# A nanobody against a cyanobacterial PIN domain

The target is a PIN domain-containing protein from Cyanophyceae.

Target sequence: MNQVIILDTGPLGLVTNPKLSPESIECARWLQNHINSGSRVIIPEIADYEVRRELLRANKIKGIARLDDLAKFLEYLPITTTAMQKAA

Starting nanobody, numbered sequentially along the chain: QVQLQESGGGLVQAGGSLRLSCAASGSIDDDDPMGWYRQAPGKEREFVAAILFYGLMKYRDSVKGRFTISRDNAKNTVYLQMNSLKPEDTAVYYCAADESSDGYEFDYWGQGTQVTVSS

Predicted starting complex, target first:
Amino acid sequence: MNQVIILDTGPLGLVTNPKLSPESIECARWLQNHINSGSRVIIPEIADYEVRRELLRANKIKGIARLDDLAKFLEYLPITTTAMQKAA
Amino acid sequence: QVQLQESGGGLVQAGGSLRLSCAASGSIDDDDPMGWYRQAPGKEREFVAAILFYGLMKYRDSVKGRFTISRDNAKNTVYLQMNSLKPEDTAVYYCAADESSDGYEFDYWGQGTQVTVSS
């Protein structure tokens, strides 16, 4: 059946990075394959926060736009749930 | 500051095909999301398809495999190829675009084009 895929800071950072790289392109293809197969692709709020912080630090306006777009179209896991999981 | 103009709607028999086009004027680039929504009378507007940066695409489950979204960046135009149409696909189809990524849904909407699928 369909997988649950967590977009941790690594993959999330790669796919939102506005600088074109082979790694970012491959990550986007991987993400598309999971979306196409009907997998649940989930963005943890903590990963969003960490990637957003780095994009803001580096003044990557387009990267922020991409992160917002992904959060709009993919499933989002609130920080409260993540915090409870980490405390376990 | 972005205007969206849909075209390609019409009346078609079940099993038929239509291709919707949406031409964007103004400052939309290939990184900005564009997509299609539809609304049947008495129903809520519902998501159909969107195309994002890197060409990432998402479809409503009920149209997956029948509809294909695509973008021609040189023409600032997004298309919706609709195959194997069903009476349930009858609706006004709206093009949408997002110029800003401040967390709101789509910023710009077209006037809509009617698609009617007869049984």

All structures here are computed, and the effects on binding are predicted from them rather than measured.

## CDR2 and CDR3 against the target helices

The first mutant is Phe53Trp + Leu56Tyr + Tyr104His. In CDR2, Phe53 rests against target Val15, Arg66 and Leu70, and Leu56 against target Leu31 and Gln32. In CDR3, the Tyr104 backbone hydrogen-bonds to target Lys72. The mutant is predicted to bind more loosely than its parent, the best design so far. It cannot be placed reliably on the target. The larger CDR2 rings may crowd the interface, but no single change can be blamed.

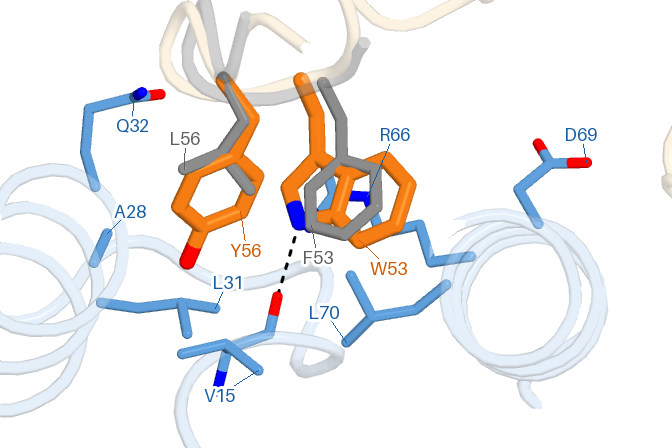
Leu56Tyr and Phe53Trp, with old side chains gray and new ones orange, among blue target residues including Val15, Leu31 and Leu70. Here and below, any dashes link polar atoms that lie close in one sampled model; some don't hold up in repeat predictions, and the text doesn't count them.

Asp98Gly removes a CDR3 carboxylate that forms a salt bridge with target Lys72 but lies near the similarly charged target Asp69. After this change, predicted affinity is about the same, and the parent stays. Glycine makes no lasting contact, so the lost attraction and lost repulsion may cancel.

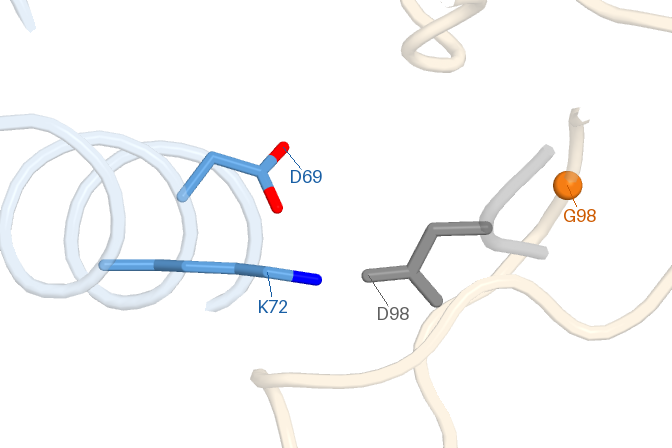
Asp98Gly beside target Asp69 and Lys72.

Leu52Ile reshapes a CDR2 side chain that leans on target Phe73. All told, this mutant is expected to bind more strongly, and it becomes the parent. Isoleucine still meets that ring, while binder Ala50 loses touch with it. Branching closer to the backbone may fit better, though the contacts do not explain the gain.

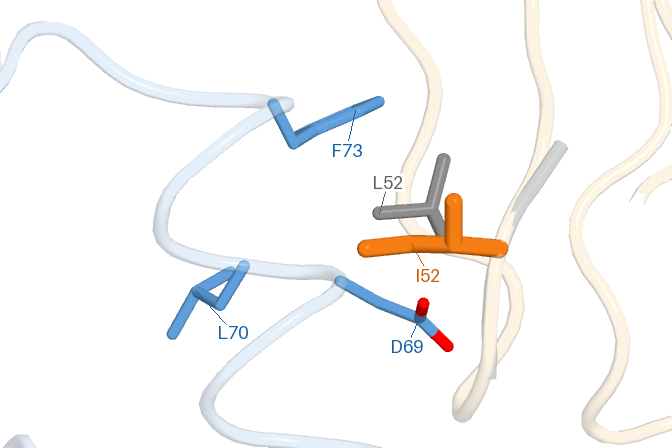
Leu52Ile with target Asp69, Leu70 and Phe73.

Tyr104Leu replaces the CDR3 tyrosine whose backbone bonds to target Lys72. Swapped into the parent, it leaves modelled binding essentially unaltered and is not kept. Leucine only grazes that lysine, suggesting that neither side chain contributes much in this version of the loop.

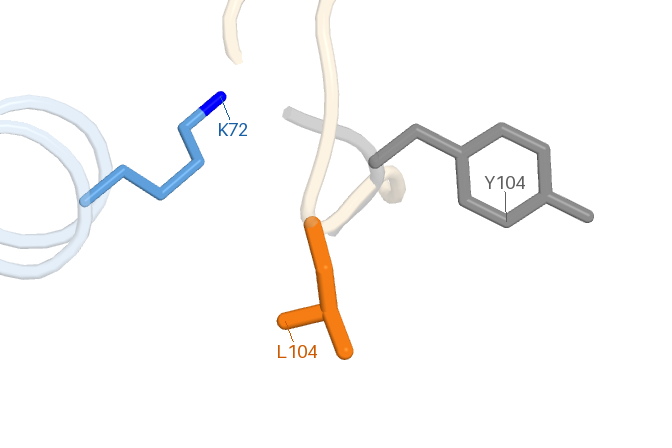
Tyr104Leu near target Lys72, with the old binder overlaid on the new pose.

Ser101Gly trims a CDR3 residue that has no steady target contact in the parent. In predicted binding, it is neither a gain nor a loss, and is set aside. Glycine brushes target Asp68 and Asp69, apparently too lightly to matter.

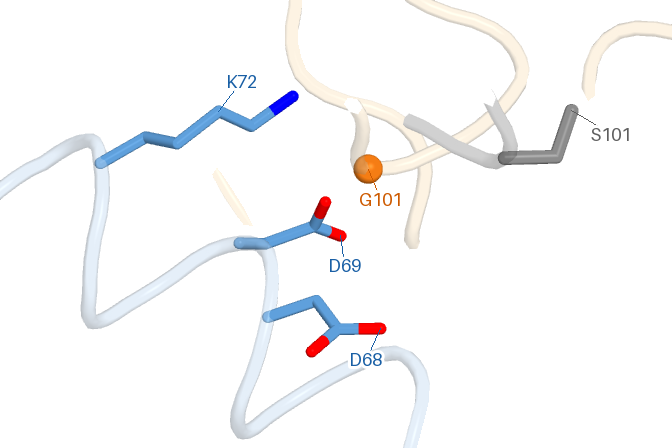
Ser101Gly near target Asp68, Asp69 and Lys72, with the old binder overlaid on the new pose.

## CDR1 and the start of CDR2

Pro33Asn replaces the CDR1 proline lying against target Asp69. The prediction is a far looser binder than the parent. No dependable bound structure emerges, so contacts cannot explain this. Proline restricts the backbone and may hold CDR1 in a useful shape.

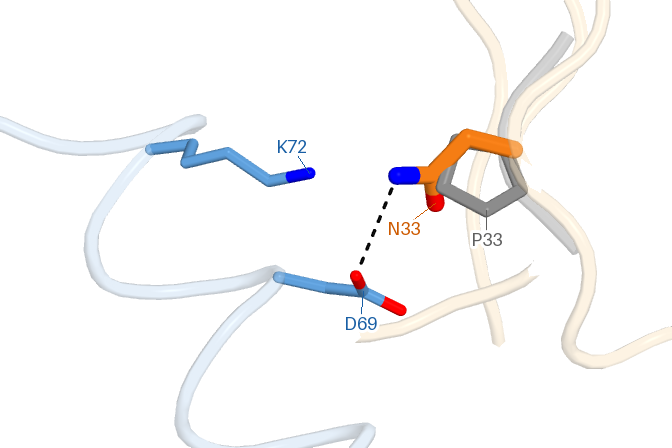
Pro33Asn beside target Asp69 and Lys72.

Ile52Tyr puts an aromatic ring where the CDR2 isoleucine meets target Phe73. After this change, computed affinity is lower. Tyrosine keeps that contact and reaches target Asp69, while binder Asp29 gains a salt bridge to target Lys62. Extra contacts need not mean a better fit, and the ring is probably too bulky here.

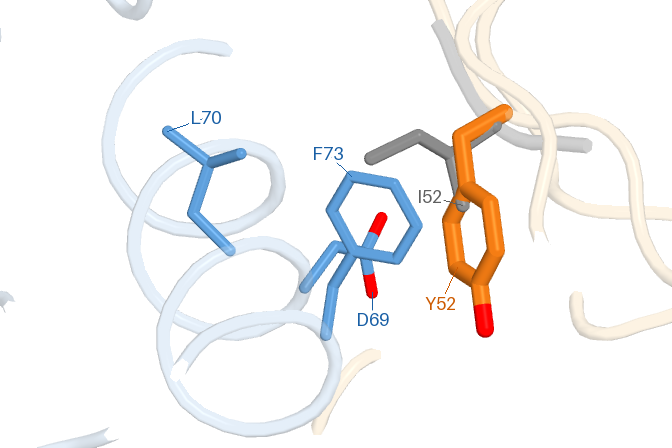
Ile52Tyr with target Asp69, Leu70 and Phe73.

Phe53Glu puts a charge in place of the CDR2 ring touching target Val15, Arg66 and Leu70. Overall, the mutant is predicted to bind far more weakly. Its placement is uncertain, but any attraction to the arginine seems unable to repay lost packing and the cost of burying a carboxylate beside nonpolar residues.

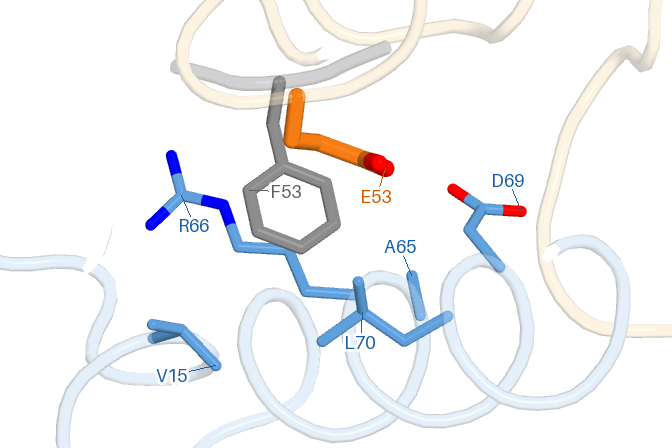
Phe53Glu among target Val15, Arg66, Asp69 and Leu70.

Asp31Gln neutralizes a CDR1 residue that forms salt bridges with target Lys62 and Arg66. Introduced into the parent, it impairs predicted binding. Glutamine offers only a hydrogen bond to the arginine. Binder Tyr54 gains hydrogen bonds to the target backbone at Asn17 and Lys19, but these apparently cannot replace the charge pairing.

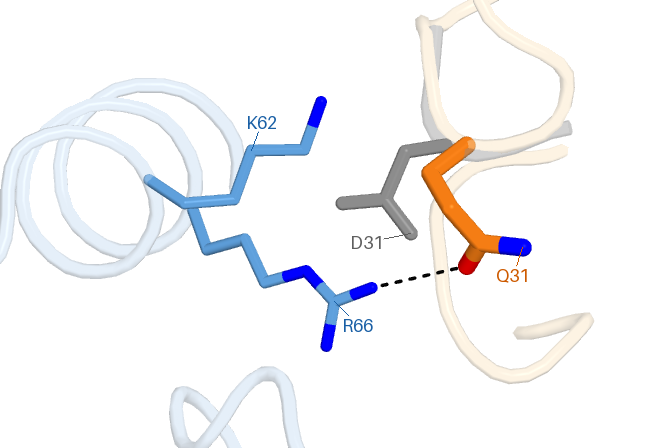
Asp31Gln facing target Lys62 and Arg66.

## The middle of CDR3 and the rest of CDR2

Tyr54Leu + Asp98Leu + Ser100Asp spans two loops. In CDR2, Tyr54 covers target Val15, Leu20 and Ala28. In CDR3, Asp98 pairs with target Lys72, which Ser100 only skims. For predicted binding, the combination is neither a gain nor a loss, and the parent stays. Leu54 retains only target Ala28, Leu98 lies against target Lys72, and Asp100 scarcely reaches that lysine. Relief from the repulsion with target Asp69 might offset the lost contacts.

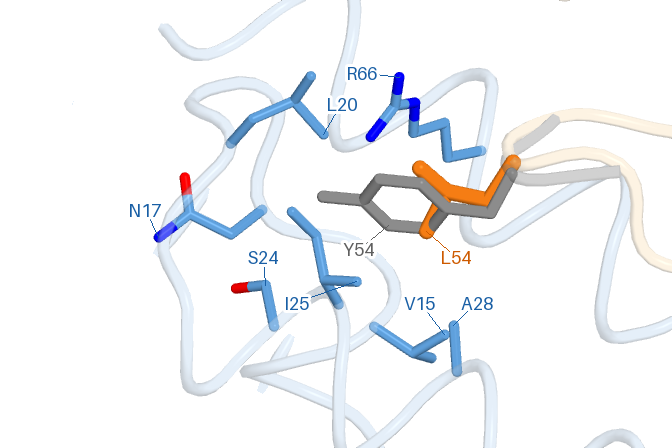
Tyr54Leu with target residues including Val15, Leu20 and Ala28.

Met57Thr + Ser101Gly + Asp102Arg alters the same loops. In CDR2, Met57 rests on target Gln32 and bonds to it through the binder backbone, while CDR3's Ser101 and Asp102 have no steady partners. This mutant is predicted to bind more tightly and becomes the parent.

Thr57 keeps the backbone bond and adds a side-chain hydrogen bond to target Gln32. The backbones of Gly101 and Arg102 bond to target Asp69 and Lys72, respectively, and binder Phe53 now also touches that aspartate. A hydroxyl suits the glutamine's amide, and glycine may let CDR3 settle closer. Ser101Gly alone made no clear difference, however, and credit belongs to the set.

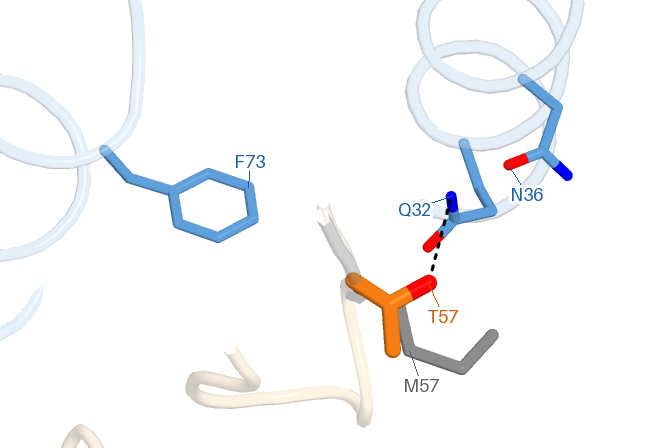
Met57Thr beside target Gln32, Asn36 and Phe73.

Ser100Arg replaces a CDR3 serine that now hydrogen-bonds to target Asp69. After the change, expected affinity is about the same, so serine stays. Arginine finds no stable partner despite the nearby negative charge, which suggests that the serine's bond is dispensable.

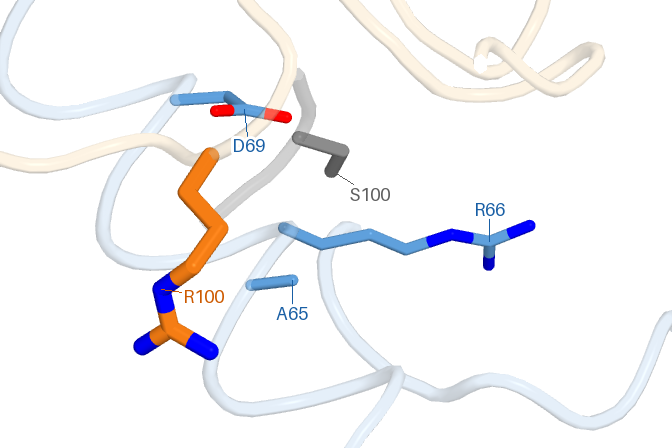
Ser100Arg near target Ala65, Arg66 and Asp69.

## The surface around target Phe73

Tyr104Leu is now made in the current parent, where the tyrosine's backbone still bonds to target Lys72. All told, this mutant is predicted to bind far more strongly, and it is carried forward.

Leu104 nestles against target Asp69, Lys72 and Phe73, and the backbones of binder Arg102 and Gly103 gain hydrogen bonds to target Asp69. Binder Pro33, Phe53 and Ser100 give up their contacts with that aspartate. The same change was neutral before Met57Thr + Ser101Gly + Asp102Arg, so that set probably allows a CDR3 shape that seats the leucine. A change's value can depend on its parent.

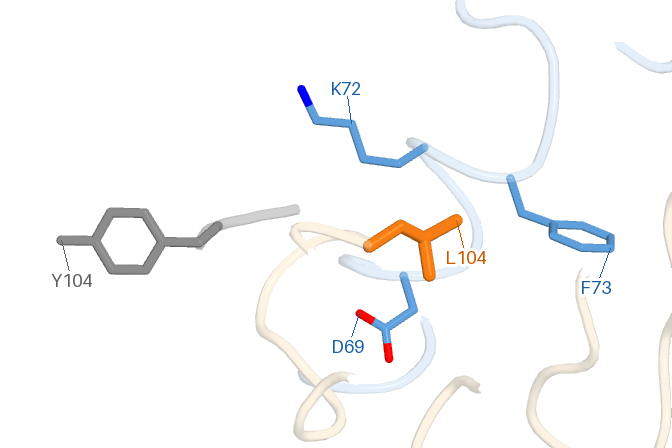
Tyr104Leu with target Asp69, Lys72 and Phe73, with the old binder overlaid on the new pose.

In Phe53Arg + Leu56Lys + Arg102Ser, the outgoing Phe53 touches target Val15, Arg66 and Leu70, Leu56 touches target Leu31, Gln32 and Phe73, and the Arg102 backbone bonds to target Asp69. Swapped into the parent, these changes severely impair modelled binding. No trustworthy placement results. Charges on CDR2's nonpolar face are a plausible cause, echoing Phe53Glu, though the three effects cannot be separated.

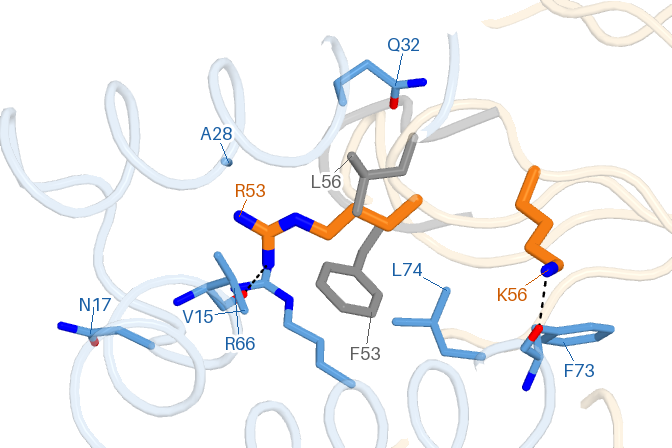
Phe53Arg and Leu56Lys among target residues including Val15, Gln32, Arg66 and Phe73.

Leu56Trp + Lys58Met + Gly101Ile changes that same CDR2 leucine and nearby Lys58, which lies along target Phe73 and bonds to its backbone. It also replaces the CDR3 glycine whose backbone bonds to target Asp69. In predicted binding, this is a large step backward.

Trp56 spreads across target Val15, Ala28, Leu31, Gln32 and Leu70, Met58 meets target Ile35, Phe73 and Leu74, and Ile101 touches target Ile61. Yet the hydrogen bonds from binder positions 58 and 101 and the Thr57 side chain disappear, and binder Phe53 and Tyr54 lose target Val15. Together, the new hydrophobic side chains seem to displace better-fitting contacts.

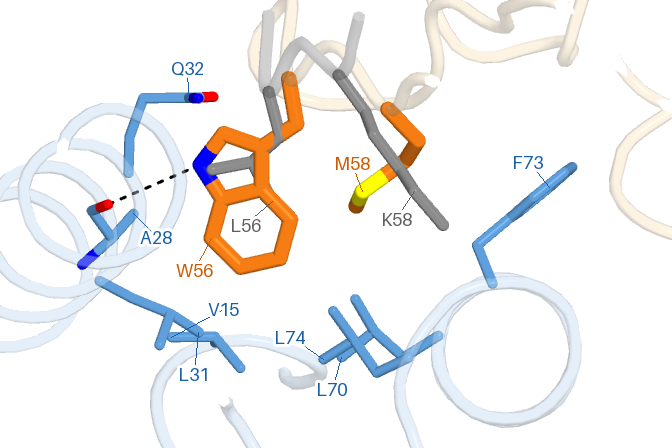
Leu56Trp and Lys58Met among target residues including Val15, Leu31, Gln32 and Phe73.

Leu104Glu puts an acid where the CDR3 leucine meets target Asp69, Lys72 and Phe73. The mutant is expected to bind more loosely than the parent. Glutamate makes only a backbone hydrogen bond to target Lys72, and binder Arg102 and Gly103 release target Asp69. Lost packing and repulsion from that aspartate probably outweigh the salt bridges regained by binder Asp31 and Asp98.

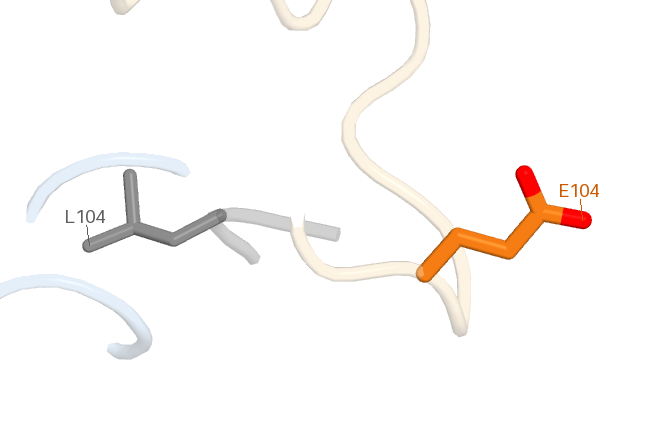
Leu104Glu, with the old binder overlaid on the new pose and no target residue near enough to draw.

Ile52Tyr returns in this parent, where the CDR2 isoleucine still leans on target Phe73. After the change, predicted affinity is much lower. Tyrosine again touches target Asp69 and Phe73, while binder Arg102, Gly103 and Leu104 all lose that aspartate. The ring may compete with CDR3 for the same spot, which would explain the heavier penalty this time.

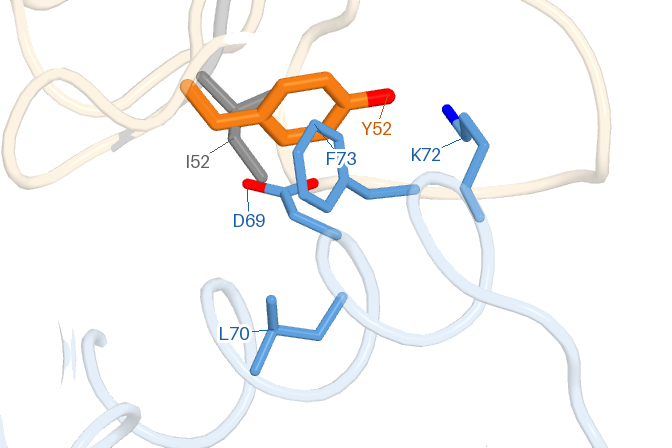
Ile52Tyr with target Asp69, Leu70, Lys72 and Phe73.

## The interface as a whole

The best design carries Leu52Ile + Met57Thr + Ser101Gly + Asp102Arg + Tyr104Leu. It is predicted to bind far more strongly than the starting nanobody, with a confidently modelled interface.

Final sequence: QVQLQESGGGLVQAGGSLRLSCAASGSIDDDDPMGWYRQAPGKEREFVAAIIFYGLTKYRDSVKGRFTISRDNAKNTVYLQMNSLKPEDTAVYYCAADESGRGLEFDYWGQGTQVTVSS

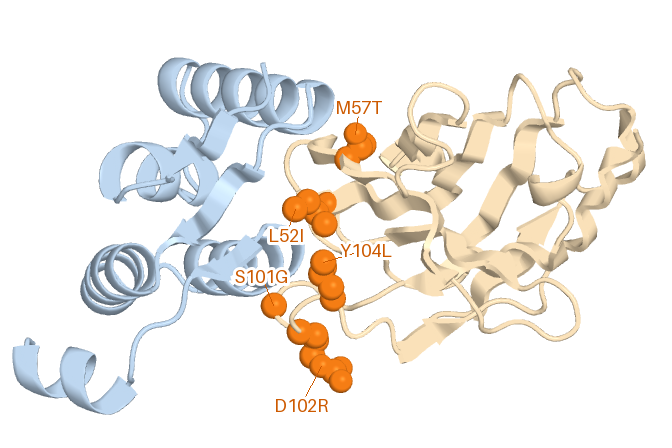
The final complex, with the target pale blue, the binder pale orange and side chains that differ from the start as orange spheres.

The predictions favor a closely fitted, largely nonpolar CDR2: isoleucine at 52 against target Phe73, phenylalanine at 53 against target Val15 and Leu70, and probably leucine at 56 against target Leu31. Around this patch they favor an acid at binder position 31 for target Lys62 and Arg66. Hydrogen-bonding side chains at 57 and 58 appear to suit target Gln32 and the Phe73 backbone, though positions 56 to 58 were changed only in combinations.

In CDR3, they favor a backbone at 101 to 103 that can hydrogen-bond to target Asp69, with leucine at 104, which helps once Thr57, Gly101 and Arg102 are present. Binder positions 98 and 100 look more tolerant. They disfavor tyrosine at 52, charge at 53, an acid at 104, and trading Pro33 or Asp31 for an amide side chain.